User: What is the target, and where does the binder sit?

Reply: It is a Treponema tail fiber protein, possibly just one domain. The site is a largely hydrophobic helical surface with adjoining loops.

User: Here are the sequences.

Target: MGLKSKIDEQLLEVQKNLPSTLNPDDALTNKNWNCVVASIKAIYEALQAAASTPPSIPPIGFLYTRFPGMPLPWEQFTDTAPVEWKNLHEKYPGTFLRLAGGNASAFSGSGSVSYDSGVRGNGGGQIDAMQRHTHSYTYEGSNGVGSTKGVDAQYQWQQENKSSTTGSASGRETEETRPKNITVEMYLFVGQ

Starting 64-residue minibinder: MDFLELFSSLFKLAKSPDGRSARRLAERLEDLKEYYEKKGGPEAEELAREISKVIDLLRKIARR

Backbone model:
Amino acid sequence: MGLKSKIDEQLLEVQKNLPSTLNPDDALTNKNWNCVVASIKAIYEALQAAASTPPSIPPIGFLYTRFPGMPLPWEQFTDTAPVEWKNLHEKYPGTFLRLAGGNASAFSGSGSVSYDSGVRGNGGGQIDAMQRHTHSYTYEGSNGVGSTKGVDAQYQWQQENKSSTTGSASGRETEETRPKNITVEMYLFVGQ
Amino acid sequence: MDFLELFSSLFKLAKSPDGRSARRLAERLEDLKEYYEKKGGPEAEELAREISKVIDLLRKIARR
């Protein structure tokens, strides 16, 4: 029989044999007395197993990535306190992690991060951007911007360069370019 | 004292050990131990001894 089953059985006996109004001042019947003593002994055995379990403390620098529905880091590592955890998503809100090198910003050894608009900057972070590009197009028009000469005037045909905005993109559009994603929290164990 | 609530709390601690809860429950059990020590008699003294064993384990869990 496992430890959980023994605990559940003894709690049922407590519920059955020790009414919630029973106080230490009250005269104990033999059944009440036996139930109290048995409960204390069962508690001792349960705690003895628990006391031999190593403390639930991660190493300094442990990174806890919390997905939706997961417990807080101090709920998972029950021998830690909230102050021993650094909240990384509060310090770097809404960022994606990128390996150093290539077009990434230079790693910030100082820990101070600013967000570059270009590639290979020195801020340690980068804001969102779209890759630079152009689109070619053809237009209808005459090759001639003619001039009037002599008796036979040529018609003048001139392309007008006007600017306008295109319609909205088809499909999903919003204020940022982003992949499909899930929001997570991230904590670093720093200890006391 | 509500024995059911106290014992449920102690069993809950055994399933999920935690130093703060262990310390708080040890203090509650010290009060109960002291009561039965003052009450006296062989049965109350036996219970106080069993409670003392539990207190020792709770203190050990609290110091981990």

How should I read the results?

Reply: The structures are computed, so every effect on binding is a prediction rather than a measurement. Each round mutates the best binder so far, the incumbent, and is compared with it.

User: What does tyrosine 36 to leucine do, in the binder's second helix?

Reply: The prediction is level, so the incumbent stays. Tyrosine only grazes target Pro24 and Leu28, whereas leucine rests against target Trp33. Losses elsewhere, including binder Lys15's salt bridge to target Asp8, may offset that gain.

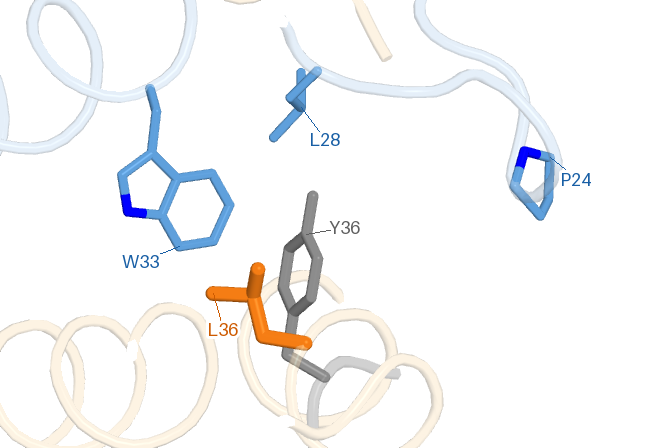
Tyrosine 36 to leucine near target Pro24, Leu28 and Trp33, with the old side chain gray, the new one orange and target residues blue. In every panel, a dashed line is a polar contact in that particular model; some don't hold up in repeat predictions, and the text doesn't count them.

User: And lysine 39 to arginine, in the same helix?

Reply: The score is essentially unchanged, and lysine stays. A glancing contact with target Pro24 becomes one with target Leu28, so neither cation seems to contribute much.

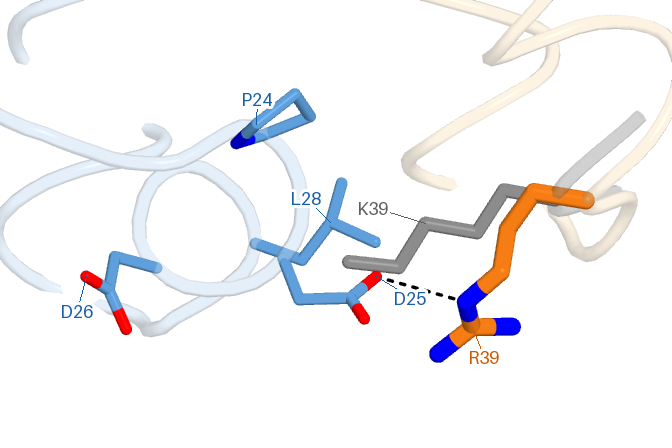
Lysine 39 to arginine near target Pro24, Asp25, Asp26 and Leu28.

User: What about phenylalanine 3 to glutamate, in the first helix?

Reply: It underperforms in silico and is dropped. The ring lies against target Leu22, Pro24 and Val36, while glutamate keeps only Leu22. Binder Phe7 also loses target Val36. A carboxylate is probably a poor match for this nonpolar patch.

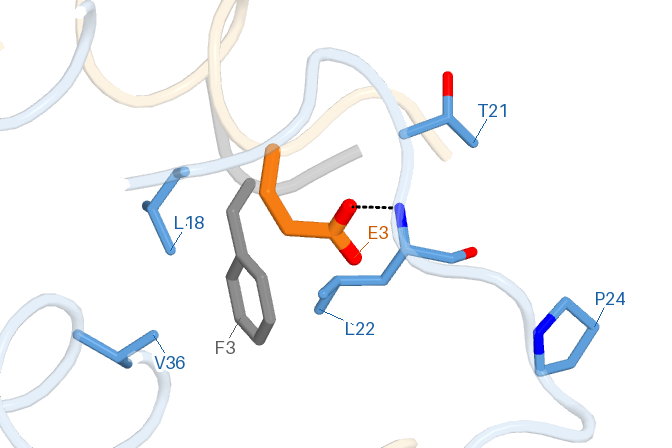
Phenylalanine 3 to glutamate among target Leu18, Leu22, Pro24 and Val36.

User: Next come leucine 10 to lysine, glutamate 43 to arginine and glutamate 50 to arginine.

Reply: The variant is far inferior by the score and is discarded. The original residues meet target Ile43, Trp33 and Lys41, respectively, but the variant cannot be placed reliably. Burying a charge by Ile43 or bringing arginine near Lys41 could be costly, though no mutation is isolated.

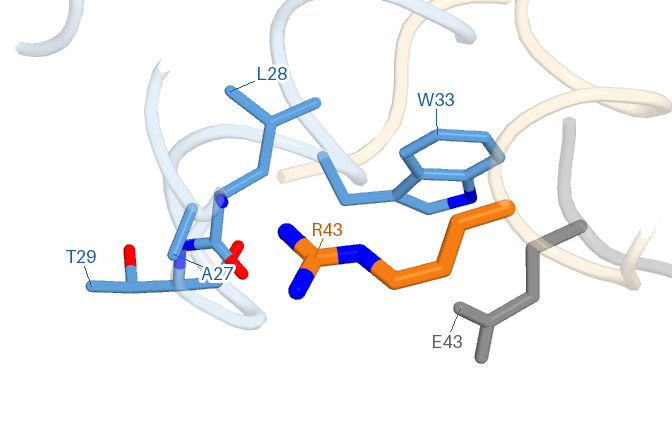
Glutamate 43 to arginine near target Leu28 and Trp33, with the variant laid onto the earlier design's pose.

User: How about proline 17 to isoleucine with leucine 47 to asparagine?

Reply: The pair comes out far behind in the prediction, so neither is kept. Binder Pro17, in a loop, touches target Ala50, and binder Leu47, in the third helix, meets target Trp33 and Val36. The new pose is too uncertain to interpret. Either a loosened loop or a polar amide on a hydrophobic surface might be responsible.

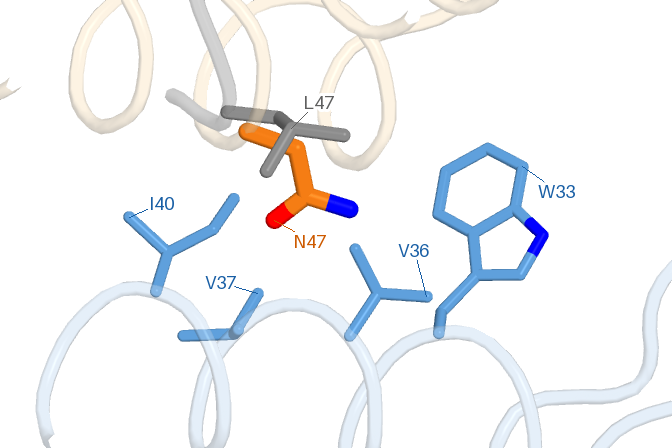
Leucine 47 to asparagine near target Trp33, Val36, Val37 and Ile40.

User: What happens with arginine 64 to lysine, at the binder's tail?

Reply: It ties in silico, and arginine remains. Arginine hydrogen-bonds to the backbone of target Ala50 and Thr53, touches Pro55 and forms a salt bridge with Asp79. Lysine trades these for a hydrogen bond to target Ala51's backbone, suggesting the terminal network is dispensable.

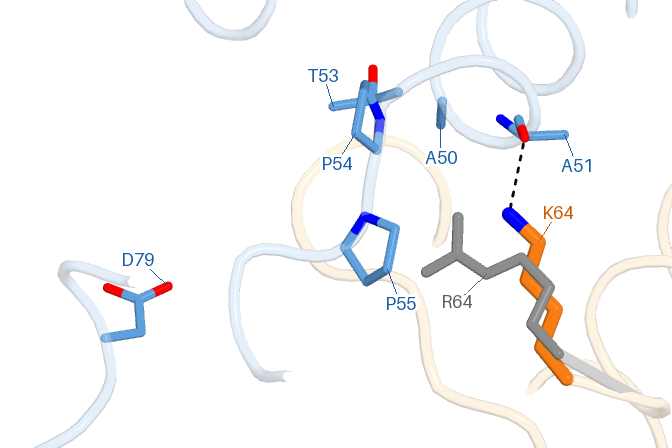
Arginine 64 to lysine near target Ala50, Ala51, Thr53 and Asp79.

User: And leucine 32 to tyrosine with alanine 44 to tryptophan?

Reply: The modelled interaction holds steady, leaving the incumbent in place. Either residue at 32 meets target Pro24. In the third helix, alanine brushes target Trp33, while tryptophan reaches target Leu28. Binder Leu47 loses target Val36, and the added bulk brings no net benefit.

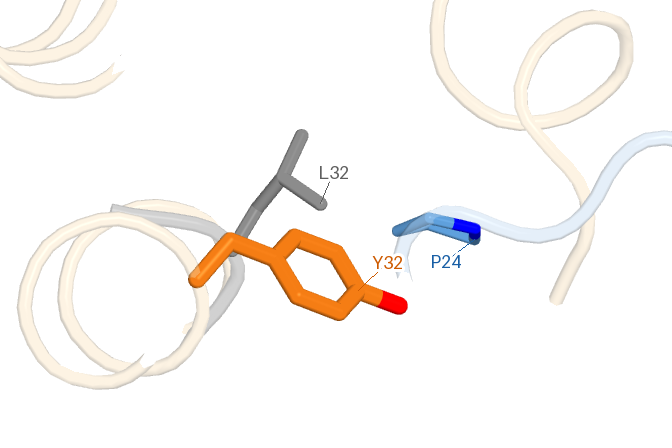
Leucine 32 to tyrosine beside target Pro24.

User: What does tyrosine 35 to arginine do?

Reply: It outperforms in silico and becomes the incumbent. From the second helix, arginine preserves tyrosine's contact with target Pro24 and adds a salt bridge to target Asp25. Charge pairing with this acidic loop is the likely reason, although binder Leu47 also gains target Ile40.

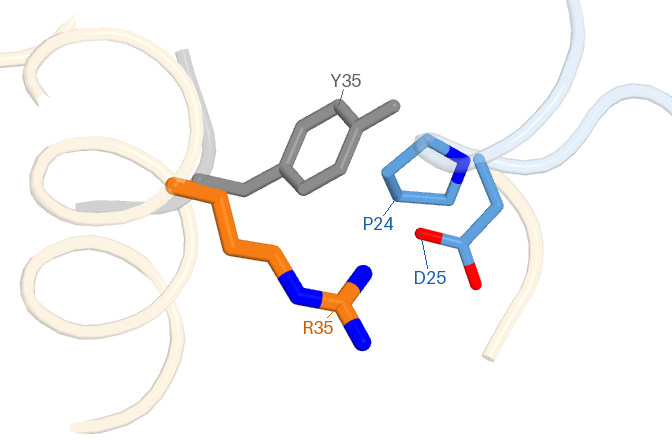
Tyrosine 35 to arginine beside target Pro24 and Asp25.

User: Now take phenylalanine 3 to alanine, phenylalanine 7 to tryptophan and leucine 10 to isoleucine.

Reply: The modelled interaction gets much weaker, and none carries forward. Ala3 retains target Leu22 but loses Asn23, Pro24 and Val36. Trp7 gains target Val14 and Leu22 but also loses Val36, while Ile10 adds target Leu47 to Ile43. Uncovering Val36 may hurt, but these first-helix mutations cannot be separated.

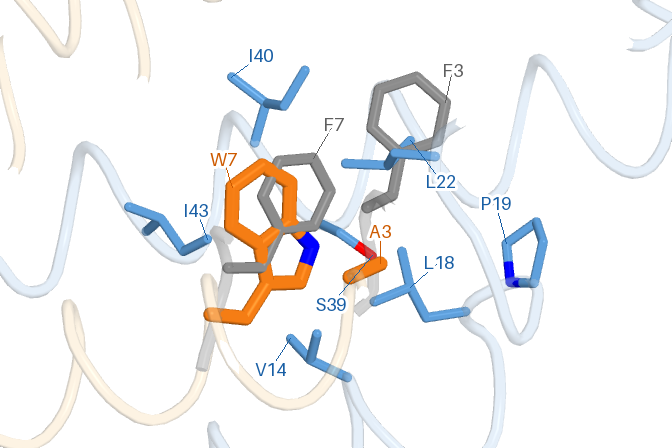
Phenylalanine 7 to tryptophan and phenylalanine 3 to alanine near target Val14, Leu18, Leu22 and Ile40.

User: What about serine 9 to alanine, glutamate 43 to asparagine and leucine 47 to alanine?

Reply: This set is superior by the score and gives the new incumbent. Position 9 has no consistent target contact either way. Asn43 stays against target Trp33 and adds a hydrogen bond to target Asn30. Ala47 keeps Trp33 but gives up target Val36, Val37 and Ile40. Binder Ala44 now meets Trp33 and binder Phe3 gains target Leu18 and Leu28, so smaller side chains may permit closer seating. The credit belongs to the set.

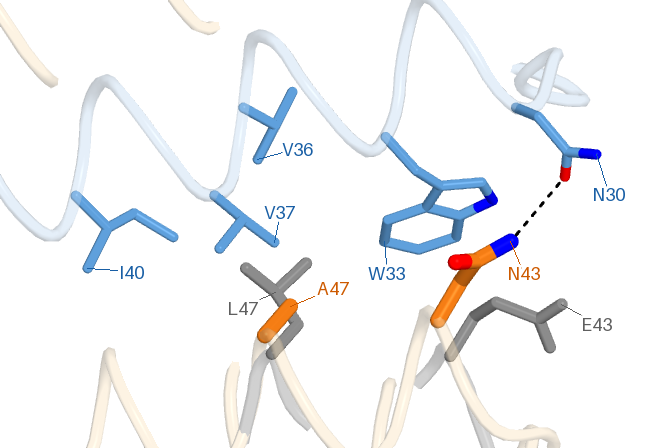
Leucine 47 to alanine and glutamate 43 to asparagine near target Asn30, Trp33, Val36 and Ile40.

User: And aspartate 2 to serine with leucine 57 to valine?

Reply: Together they come out ahead in the prediction, and both join the incumbent. At the binder's start, aspartate's contact with target Asn23 becomes a hydrogen bond from serine's backbone. In the third helix, valine meets target Tyr44, Leu47 and Gln48, just as leucine does. The hydrogen bond may help, but neither mutation is tested alone.

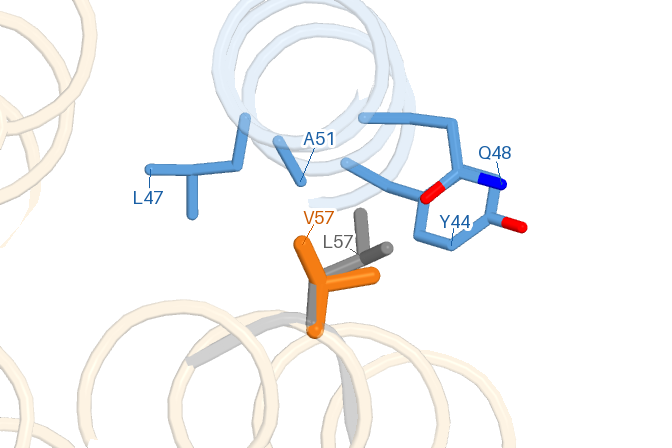
Leucine 57 to valine near target Tyr44, Leu47 and Gln48.

User: How do phenylalanine 11 to tyrosine and glutamate 46 to histidine fare?

Reply: They are inferior by the score and are dropped. Tyr11 keeps target Ile7, Gln10, Leu11 and Ile43 but loses Val14, Ala42 and Ala46. His46, in the third helix, retains target Val37 but forfeits the salt bridge to target Lys41. A hydroxyl in a nonpolar pocket or the missing charge pair could explain it.

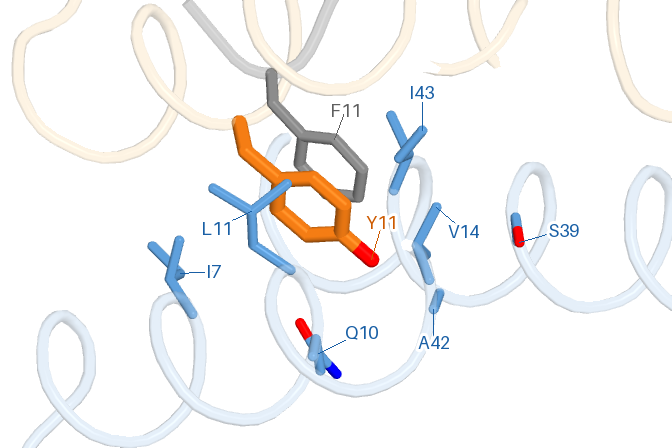
Phenylalanine 11 to tyrosine among target Ile7, Leu11, Val14, Ala42 and Ile43.

User: What of asparagine 43 to aspartate with leucine 58 to valine?

Reply: The prediction hardly moves, so the incumbent stands. Asp43 keeps target Trp33 without the hydrogen bond to Asn30, and the shorter Val58 only skims target Leu47. Neither weakened contact appears essential.

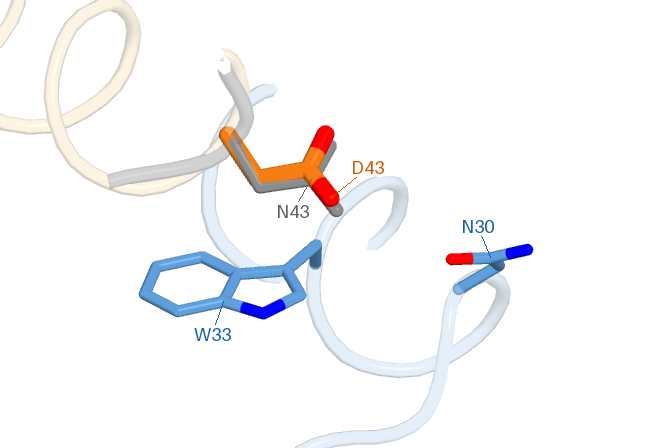
Asparagine 43 to aspartate beside target Asn30 and Trp33.

User: And phenylalanine 3 to glutamine?

Reply: The modelled interaction gets weaker, and phenylalanine stays. Its contacts span target Leu18, Leu22, Asn23, Pro24, Leu28 and Val36, but glutamine retains only Pro24. Backbone hydrogen bonds to that target loop also disappear. Since neutral glutamine falls behind as glutamate does, losing the ring probably matters beyond charge.

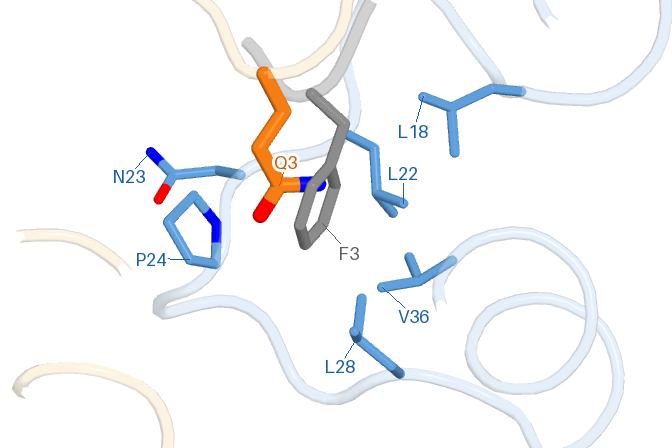
Phenylalanine 3 to glutamine among target Leu18, Leu22, Pro24, Leu28 and Val36.

User: What about phenylalanine 3 to tyrosine with phenylalanine 11 to leucine?

Reply: The pair underperforms in silico and is set aside. Tyr3 gains target Pro19 but loses Asn23, Pro24, Leu28 and the backbone hydrogen bond to Leu22. Binder Leu11 misses target Gln10, Val14, Ala42 and Ala46. Both pockets look less well filled, and either could account for the decline.

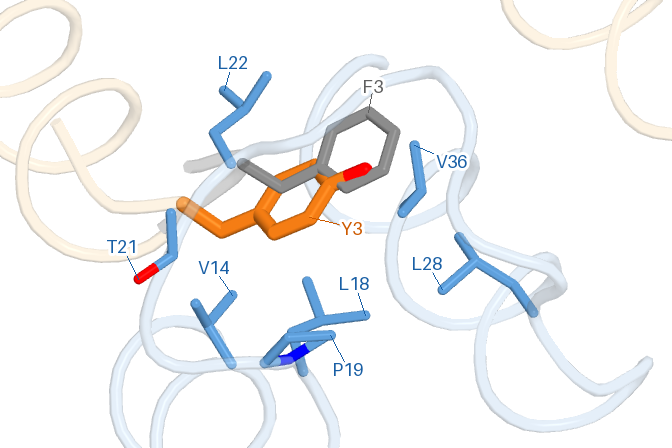
Phenylalanine 3 to tyrosine near target Leu18, Pro19, Leu22 and Val36.

User: And phenylalanine 3 to tryptophan with leucine 4 to lysine?

Reply: This variant comes out far behind in the prediction and is not kept. Trp3 preserves most of phenylalanine's contacts, losing target Asn23 and Leu28. Lys4 keeps leucine's contacts with target Gln15 and Ser20, adds Val14 and Pro19, and hydrogen-bonds to Leu18's backbone. The contacts do not explain so large a drop.

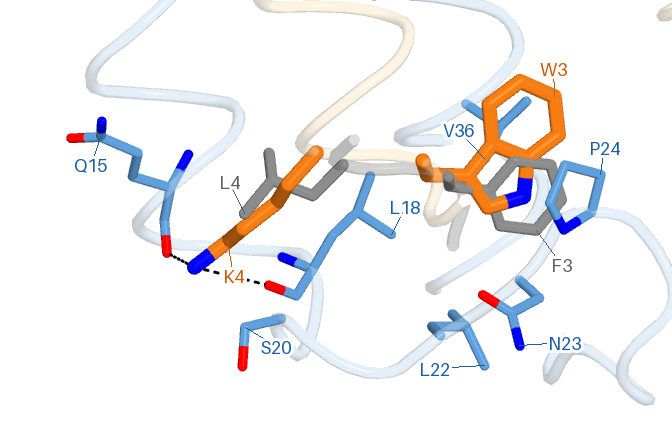
Phenylalanine 3 to tryptophan and leucine 4 to lysine near target Gln15, Leu18, Ser20 and Leu22.

User: Which design is best overall?

Reply: The incumbent carrying Ser2, Ala9, Arg35, Asn43, Ala47 and Val57 is far superior to the start by the score, with a confidently predicted interface.

Its sequence: MSFLELFSALFKLAKSPDGRSARRLAERLEDLKERYEKKGGPNAEEAAREISKVIDVLRKIARR

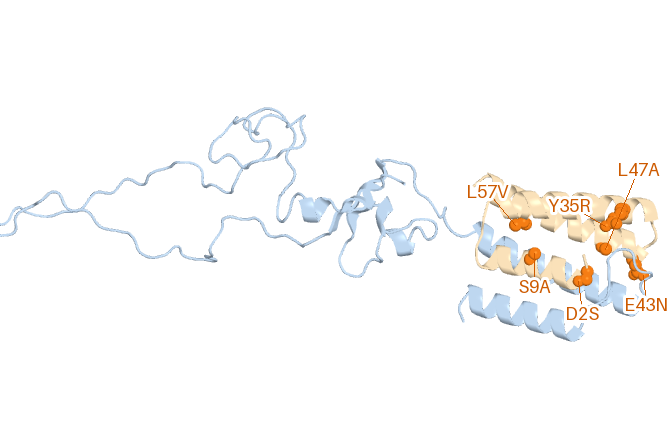
The whole final complex, with the target pale blue, the binder pale orange and side chains that differ from the start as orange spheres.

User: So what does this target want from a binder?

Reply: The predictions favor a hydrophobic first helix, with Phe3 against the target's Leu22 loop and Val36, Phe7 on target Ile40 and Ile43, and Phe11 between target Ile7, Val14 and Ala46. Evidence is firmest for Phe3, since positions 7 and 11 change only alongside others.

The third helix covers target Trp33, Tyr44 and Leu47, where compact residues such as binder Asn43, Ala47 and Val57 appear in favored combinations. At the edges, the predictions favor Arg35 opposite target Asp25 and, less certainly, Glu46 opposite target Lys41 and Ser2 beside target Asn23. Binder positions 36, 39 and 64 tolerate the replacements tried.

The predictions argue against polar residues at position 3 and, more tentatively, against larger rings in place of the interface phenylalanines or new charges on the hydrophobic face.